Client: The target is a putative phage metallopeptidase domain-containing protein from the Microgenomates group, possibly just one domain.

Target sequence: MRWISAPDISRRVKHLAFHLPFPHLHPEQIFCFRSQGSKGRATARIWSLPAVWQQALNVSAGYCLEVITEKFDRLSLSDQEKVLIHELLHIPKTFSGALVPHRSRFAGRRTFRHYHDVVESLYQKLVVKSFT

Starting antibody Fv: VH: EVQLQESGPSLVKPSQTLSLTCSVTGDSVSSDFWSWIRKFPGNKLEYMGYISSNGKTYYHPSLKSRISITRDTSKNQHYLQLSSVTTEDTATYYCANRNFEYWGEGTLVTVSA VL: DIVLTQSPATLSVTPGDSVSLSCRASQSVEDNLHWYQQKSHESPRLLIKYADFHLSGIPSRFSGSGSGTDFTLSINSVETEDFGMYFCQQSYLFRATFGGGTKLEIK

Predicted structure:
């Protein structure tokens, strides 16, 4: 009872995949939810689907994207889009059900600042394209 | 710019295996999902299956016993094999990427004795 | 398996007419429905993605609408280059299927 389907978030994820360079995403396999009553500090979460569960349930790879209602809905629309972009960056090019951690898997760079810059750059590309 | 081109024989005899090649330029075959689609006489389109960026495959259940999709990353190509063909497999065969944004020109394959 | 039924099968119009093409799904596909144009001797061309996302380079006279089971492709003021086949395709649950197509032809 903590998760409620979020078709509006799913639509926004499809919009992001359409306008941004995310050719590996299958938005139909990114299941979007809102949750309430979360005690953590996260604004959104992305959930993996481990390969053993894919086999056990005979399902394709996929992800759950969760926005925490109390925190996410208070953000500006621009910050909401940036949060969604940030979560989608955890999805690997293989779309395997695994996740890329917050830190770059490798490169030796300061991954937190790097991801913030990547998110900002992608958001600016979205803004330029969104009125077409 | 991504471009796709189908190649293979235009005539195949019943009970043989149809083998087609899709050559990809402008992108790596390992960076996207690559699909096969066919168009029957009468303009009916049928999705056949794909190979993922990781080499994993999906096949439409109606074809699952007869279809194989493979790839060769060194040649930047992916392949369709359809076994035990009949005249009902006569169609124009297309390769495409996952989003169906890029399509090959298509190749007509006729199955006839 | 999700069946897409397109209607009409053939639509005869004069250039300048505005038309609507229908696609109905046998069960809800949400907004996971896409529209393609295929002219004679050409490959299919994606026009509209996810019900109403208009692709870059597609003329603005093309638009899509609908959700769930009922979808429409609209063409305002048909031009001579628009004649050909139009297909809908669903991507719900990873199993793509195509509609039977609508032929847009000159009257």
């Amino acid at each position: 009872m903590r998760w409620i389907s979020a078709p509006d978030i799913s639509r926004r994820v499809k919009h992001l995949a359409f306008h941004l360079p995310f050719p590996h995403l299958h938005p139909e396999q990114i299941f979007c939810f809102r949750s309430q009553g979360s005690k953590g500090r996260a604004t959104a979460r992305i959930w993996s689907l481990p390969a053993v569960w894919q086999q056990a349930l005979n399902v394709s790879a996929g992800y759950c994207l969760e926005v925490i209602t109390e925190k996410f809905d208070r953000l500006s629309l621009s910050d909401q889009e940036k949060v969604l972009i940030h979560e989608l960056l955890h999805i690997p090019k293989t779309f395997s059900g695994a996740l890329v951690p917050h830190r770059s898997r490798f490169a030796g760079r300061r991954t937190f600042r790097h991801y913030h810059d990547v998110v900002e750059s992608l958001y600016q590309k979205l803004v330029v394209k969104s009125f077409t | 710019e991504v471009q796709l081109q189908e190649s293979g024989p235009s005539l195949v005899k019943p009970s043989q295996t149809l083998s087609l090649t899709c050559s990809v330029t402008g992108d790596s075959v390992s960076s996207d999902f690559w699909s096969w689609i066919r168009k029957f006489p009468g303009n009916k389109l049928e999705y056949m299956g794909y190979i993922s960026s990781n080499g994993k495959t999906y096949y439409h259940p109606s074809l699952k016993s007869r279809i194989s999709i493979t790839r060769d990353t060194s040649k930047n190509q992916h392949y369709l094999q359809l076994s035990s063909v009949t005249t009902e497999d006569t169609a124009t065969y297309y390769c495409a990427n996952r989003n169906f944004e890029y399509w090959g020109e298509g190749t007509l394959v006729t199955v006839s004795a | 398996d999700i069946v897409l039924t397109q209607s009409p099968a053939t639509l005869s119009v004069t250039p300048g007419d505005s038309v609507s093409l229908s696609c109905r799904a046998s069960q809800s596909v949400e907004d996971n429905l896409h529209w393609y144009q295929q002219k004679s001797h050409e490959s299919p061309r994606l026009l509209i993605k996810y019900a109403d996302f208009h692709l870059s380079g597609i003329p603005s006279r093309f638009s899509g609408s609908g959700s769930g089971t009922d979808f429409t492709l609209s063409i305002n003021s048909v031009e001579t280059e628009d004649f050909g086949m139009y297909f809908c395709q669903q991507s719900y649950l990873f199993r793509a299927t195509f509609g039977g197509g609508t032929k847009l032809e000159i009257k």

Consultant: All structures and outcomes here are computed predictions, with no assay behind them.

Client: Numbering each chain sequentially, how does heavy p.Phe33Arg with light p.Ser91His fare?

Consultant: It is predicted to bind worse than the start. Heavy Arg33, in CDR-H1, still packs against target His26 and adds a hydrogen bond. But light His91, in CDR-L3, gives up serine's hydrogen bond and packing with target Glu28, which may outweigh that gain.

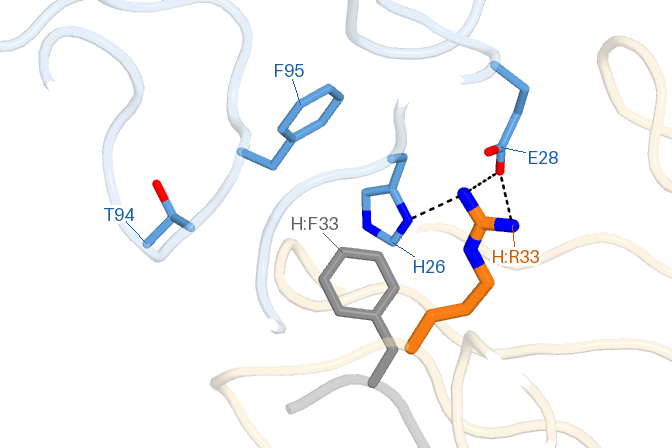
Heavy p.Phe33Arg near target His26 and Glu28, with the old side chain gray, the new one orange and the target blue. These views use one predicted model apiece and draw its polar contacts as dashes; only those that persist from model to model count as bonds in the text.

Client: What about heavy p.Arg98Phe with light p.Phe94Tyr?

Consultant: This candidate comes out far behind in the prediction, with no reliable pose. Heavy Arg98, in CDR-H3, hydrogen-bonds to target His26 and the backbone of Pro23 and Leu25. A phenylalanine side chain cannot make those bonds, a plausible cause.

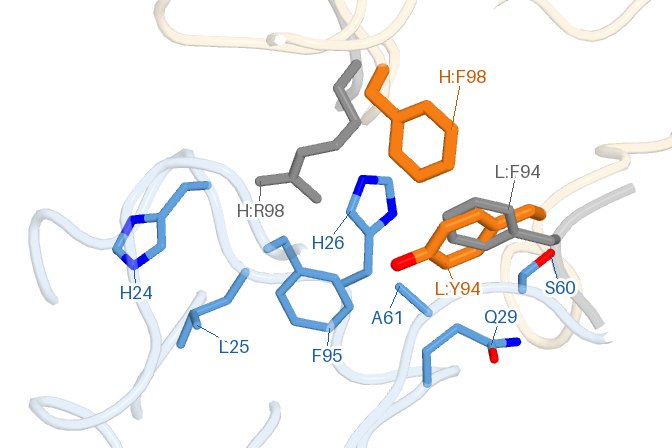
Heavy p.Arg98Phe and light p.Phe94Tyr, laid onto the earlier pose near target Leu25, His26 and Gln29.

Client: And light p.Phe94Tyr alone?

Consultant: The prediction is about level, so the start remains the incumbent. This CDR-L3 ring shifts its packing from target Gln29 to Ser60. That tolerance points to heavy Phe98 as the previous candidate's likely problem.

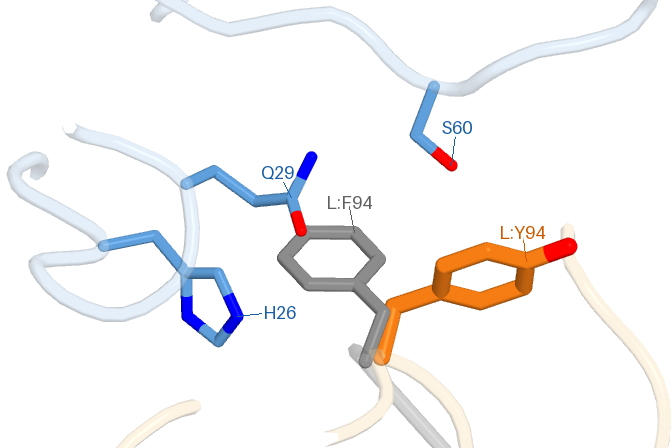
Light p.Phe94Tyr near target Gln29 and Ser60.

Client: What does light p.Leu55Ile do?

Consultant: The modelled interface is essentially unchanged, and leucine stays. Either hydrophobic isomer packs against target Phe18 from CDR-L2.

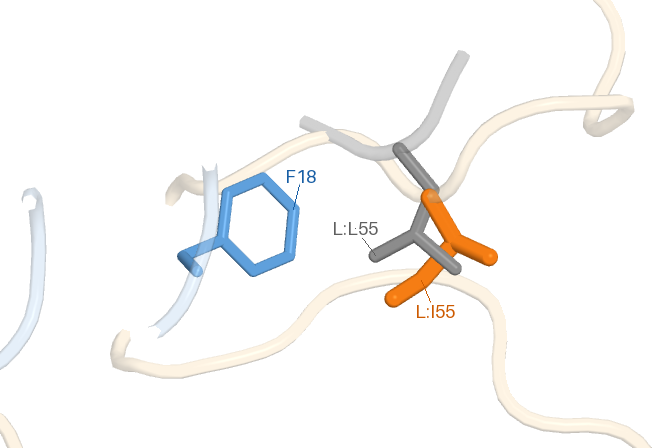
Light p.Leu55Ile beside target Phe18.

Client: How about heavy p.Asn54Val with light p.Tyr50His?

Consultant: The pair is expected to hurt badly, and no dependable pose emerges. Heavy Asn54 has no steady contact to lose. Light Tyr50, in CDR-L2, packs against target Lys14 and Glu28 and hydrogen-bonds to Glu28. The shorter histidine may fail to bridge them, though neither substitution is isolated.

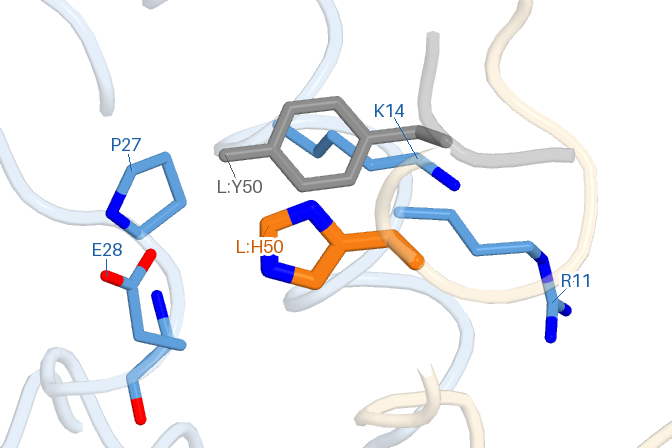
Light p.Tyr50His near target Lys14 and Glu28.

Client: And heavy p.Phe33Trp with light p.His54Leu?

Consultant: The modelled interface improves, making this the incumbent. Where heavy Phe33 packs only on target His26, the larger tryptophan also reaches Gln29, Ser60, Ala61 and Phe95. Light residue 54 merely grazes target Phe18 either way. The wider packing is the likelier explanation, even though heavy Arg98 loses its hydrogen bond to target His26.

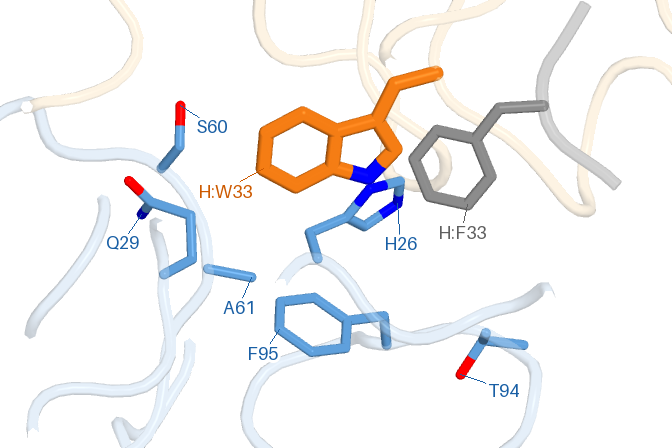
Heavy p.Phe33Trp among target His26, Gln29, Ser60, Ala61 and Phe95.

Client: What happens with heavy p.Asp32Asn and p.Asn99Arg?

Consultant: This candidate is predicted to bind better, and both substitutions carry forward. Heavy residue 32 goes from brushing target His26 to no steady contact. In CDR-H3, heavy Asn99 has none either, but arginine hydrogen-bonds to the backbone of target Phe22, Pro23 and Leu25 and packs on His26. Its long side chain, tipped with hydrogen-bond donors, suits a loop's exposed carbonyls and probably drives the gain.

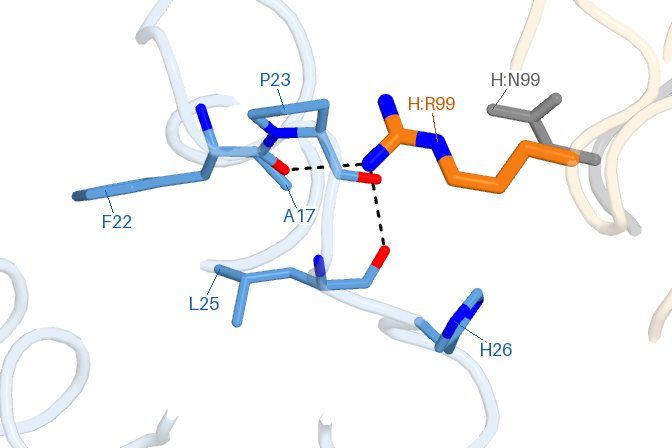
Heavy p.Asn99Arg near target Phe22, Pro23, Leu25 and His26.

Client: What about light p.Phe53Met?

Consultant: It ties with the incumbent in the prediction, so phenylalanine stays. Both side chains reach from CDR-L2 to pack along target helix residues Arg11, Lys14, His15 and Phe18, suggesting that hydrophobic bulk serves without a ring.

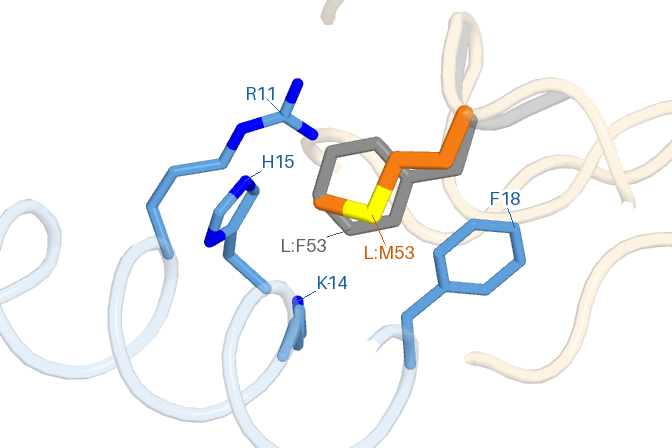
Light p.Phe53Met against target Arg11, Lys14, His15 and Phe18.

Client: And heavy p.Ser53Asp with light p.His34Gln and p.Phe53Tyr?

Consultant: The modelled interface deteriorates sharply, leaving no trustworthy pose. In the incumbent, heavy Ser53 in CDR-H2 hydrogen-bonds to the backbone of target Thr94, light His34 skims target Glu28, and light Phe53 covers the helix. A new charge or hydroxyl could disturb those contacts, but no single substitution can be blamed.

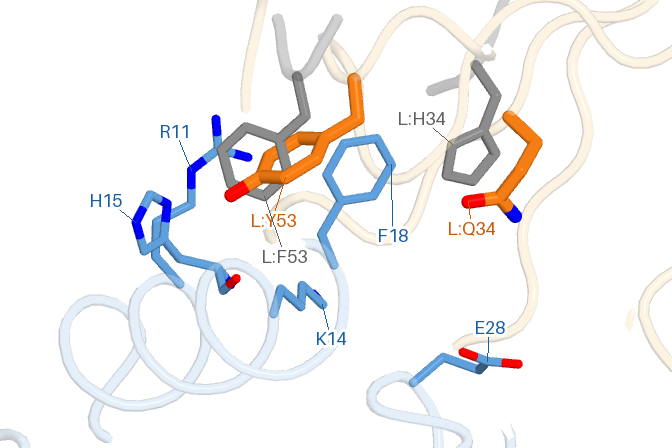
Light p.His34Gln and p.Phe53Tyr near target Arg11, Lys14, His15, Phe18 and Glu28.

Client: How does light p.Leu55Ala fare?

Consultant: It comes out ahead in the prediction and becomes the incumbent. Alanine gives up most of leucine's packing on target Phe18, while heavy Trp33 gains a hydrogen bond to the backbone of target Thr94. The local contacts do not explain the gain; perhaps less bulk lets the antibody settle differently.

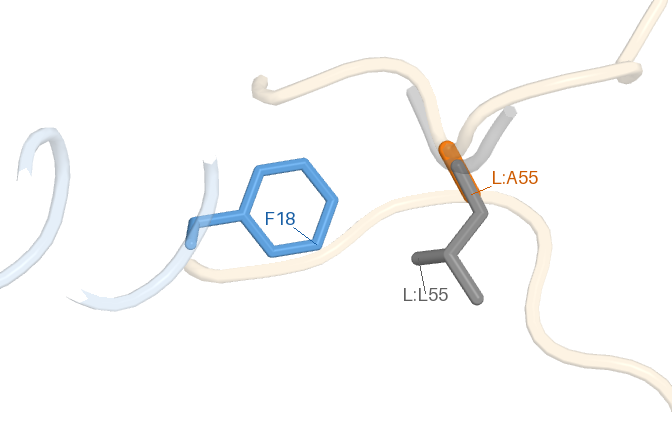
Light p.Leu55Ala beside target Phe18.

Client: What does light p.Phe53Met do on this background?

Consultant: Again the prediction hardly moves, and phenylalanine stays. Methionine keeps the packing on the same target helix residues.

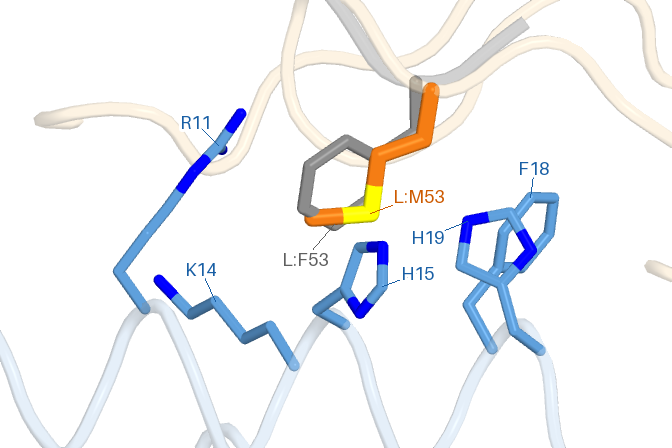
Light p.Phe53Met near target Arg11, Lys14, His15, Phe18 and His19.

Client: How about heavy p.Ser31Thr with light p.Asp31Thr and p.Phe53Tyr?

Consultant: The candidate is predicted to bind much worse. Heavy residue 31 remains marginal. In CDR-L1, light Thr31 replaces salt bridges to target Arg11 and Lys14 with a hydrogen bond and packing on Arg11 alone. Light Tyr53 bonds to that arginine's backbone but stops packing on target Lys14. The lost charge is a likely cause, although both candidates carrying Tyr53 fall far behind, so it is suspect too.

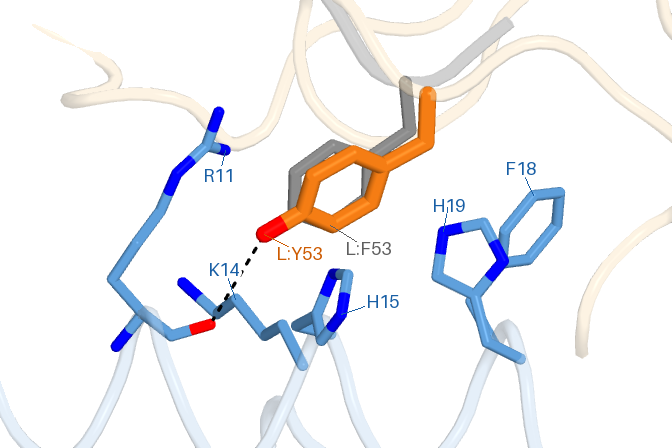
Light p.Phe53Tyr near target Arg11, Lys14, His15 and Phe18.

Client: And heavy p.Ser31Asn and p.Arg98Tyr with light p.Phe94Gln?

Consultant: Together they are expected to help, and all join the incumbent. Heavy Asn31 packs on target Lys93, which serine only brushes. Heavy Tyr98 keeps the packing on target His26 and adds a hydrogen bond to Gln29. Light Gln94 trades packing on target His26 and Gln29 for a hydrogen bond to Ser60. The credit cannot be divided. A ring at heavy 98 may now be acceptable because Arg99 holds the target backbone, and tyrosine also offers a hydroxyl that phenylalanine lacks.

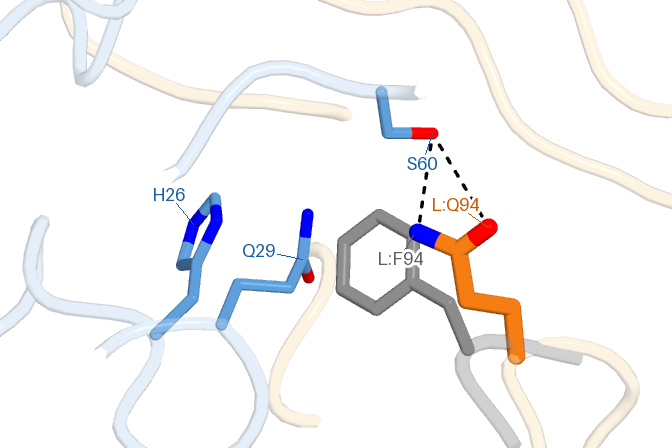
Light p.Phe94Gln near target His26, Gln29 and Ser60.

Client: What about heavy p.Tyr102Arg with light p.Asp31Ser?

Consultant: The modelled interface deteriorates, so neither is kept. Heavy Arg102 loses tyrosine's packing on target Pro23, and light Ser31 loses the salt bridges to target Arg11 and Lys14. Heavy Tyr98 also drops its bond to target Gln29. Either substitution could be responsible.

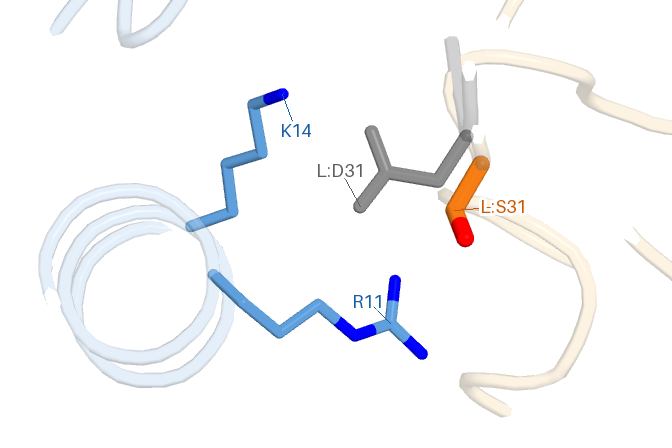
Light p.Asp31Ser near target Arg11 and Lys14.

Client: Which design is best overall?

Consultant: The incumbent, carrying heavy p.Ser31Asn, p.Asp32Asn, p.Phe33Trp, p.Arg98Tyr and p.Asn99Arg, plus light p.His54Leu, p.Leu55Ala and p.Phe94Gln. It is predicted to bind far better than the start, with a confidently modelled interface.

Final sequence: VH: EVQLQESGPSLVKPSQTLSLTCSVTGDSVSNNWWSWIRKFPGNKLEYMGYISSNGKTYYHPSLKSRISITRDTSKNQHYLQLSSVTTEDTATYYCANYRFEYWGEGTLVTVSA VL: DIVLTQSPATLSVTPGDSVSLSCRASQSVEDNLHWYQQKSHESPRLLIKYADFLASGIPSRFSGSGSGTDFTLSINSVETEDFGMYFCQQSYLQRATFGGGTKLEIK

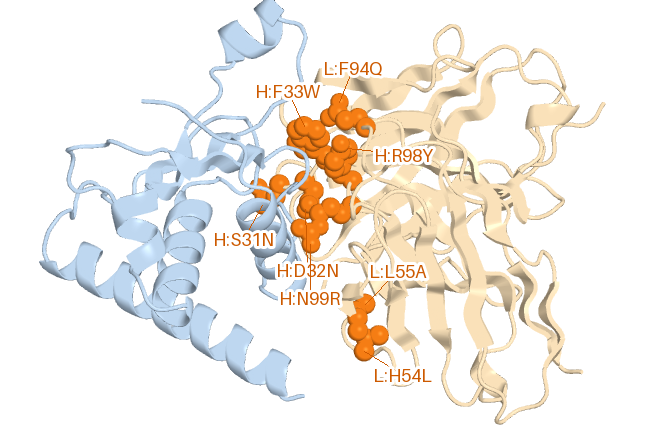
The final complex, with the target pale blue, the binder pale orange and side chains that differ from the start as orange spheres.

Client: So what does this target want from a binder?

Consultant: Along the target helix, the predictions favor acidic light Asp31 and Asp52 facing Arg11 and Lys14, hydrophobic phenylalanine or methionine at light 53, and a small residue at light 55. Light Tyr50 and Ser91 supply hydrogen bonds to target Glu28.

Around target His26 and the neighbouring loops, they favor a broad ring at heavy 33 and arginine at heavy 99 to engage the backbone. Heavy Tyr98 and light Gln94 offer polar tips to target Gln29 and Ser60, while heavy Ser53 meets target Thr94 and heavy Tyr102 covers target Pro23.

They argue against neutralizing light Asp31, putting histidine at light 50 or 91, using tyrosine at light 53, or removing heavy Arg98 with nothing else holding the target backbone. Those cautions come from combined substitutions, so each remains an inference.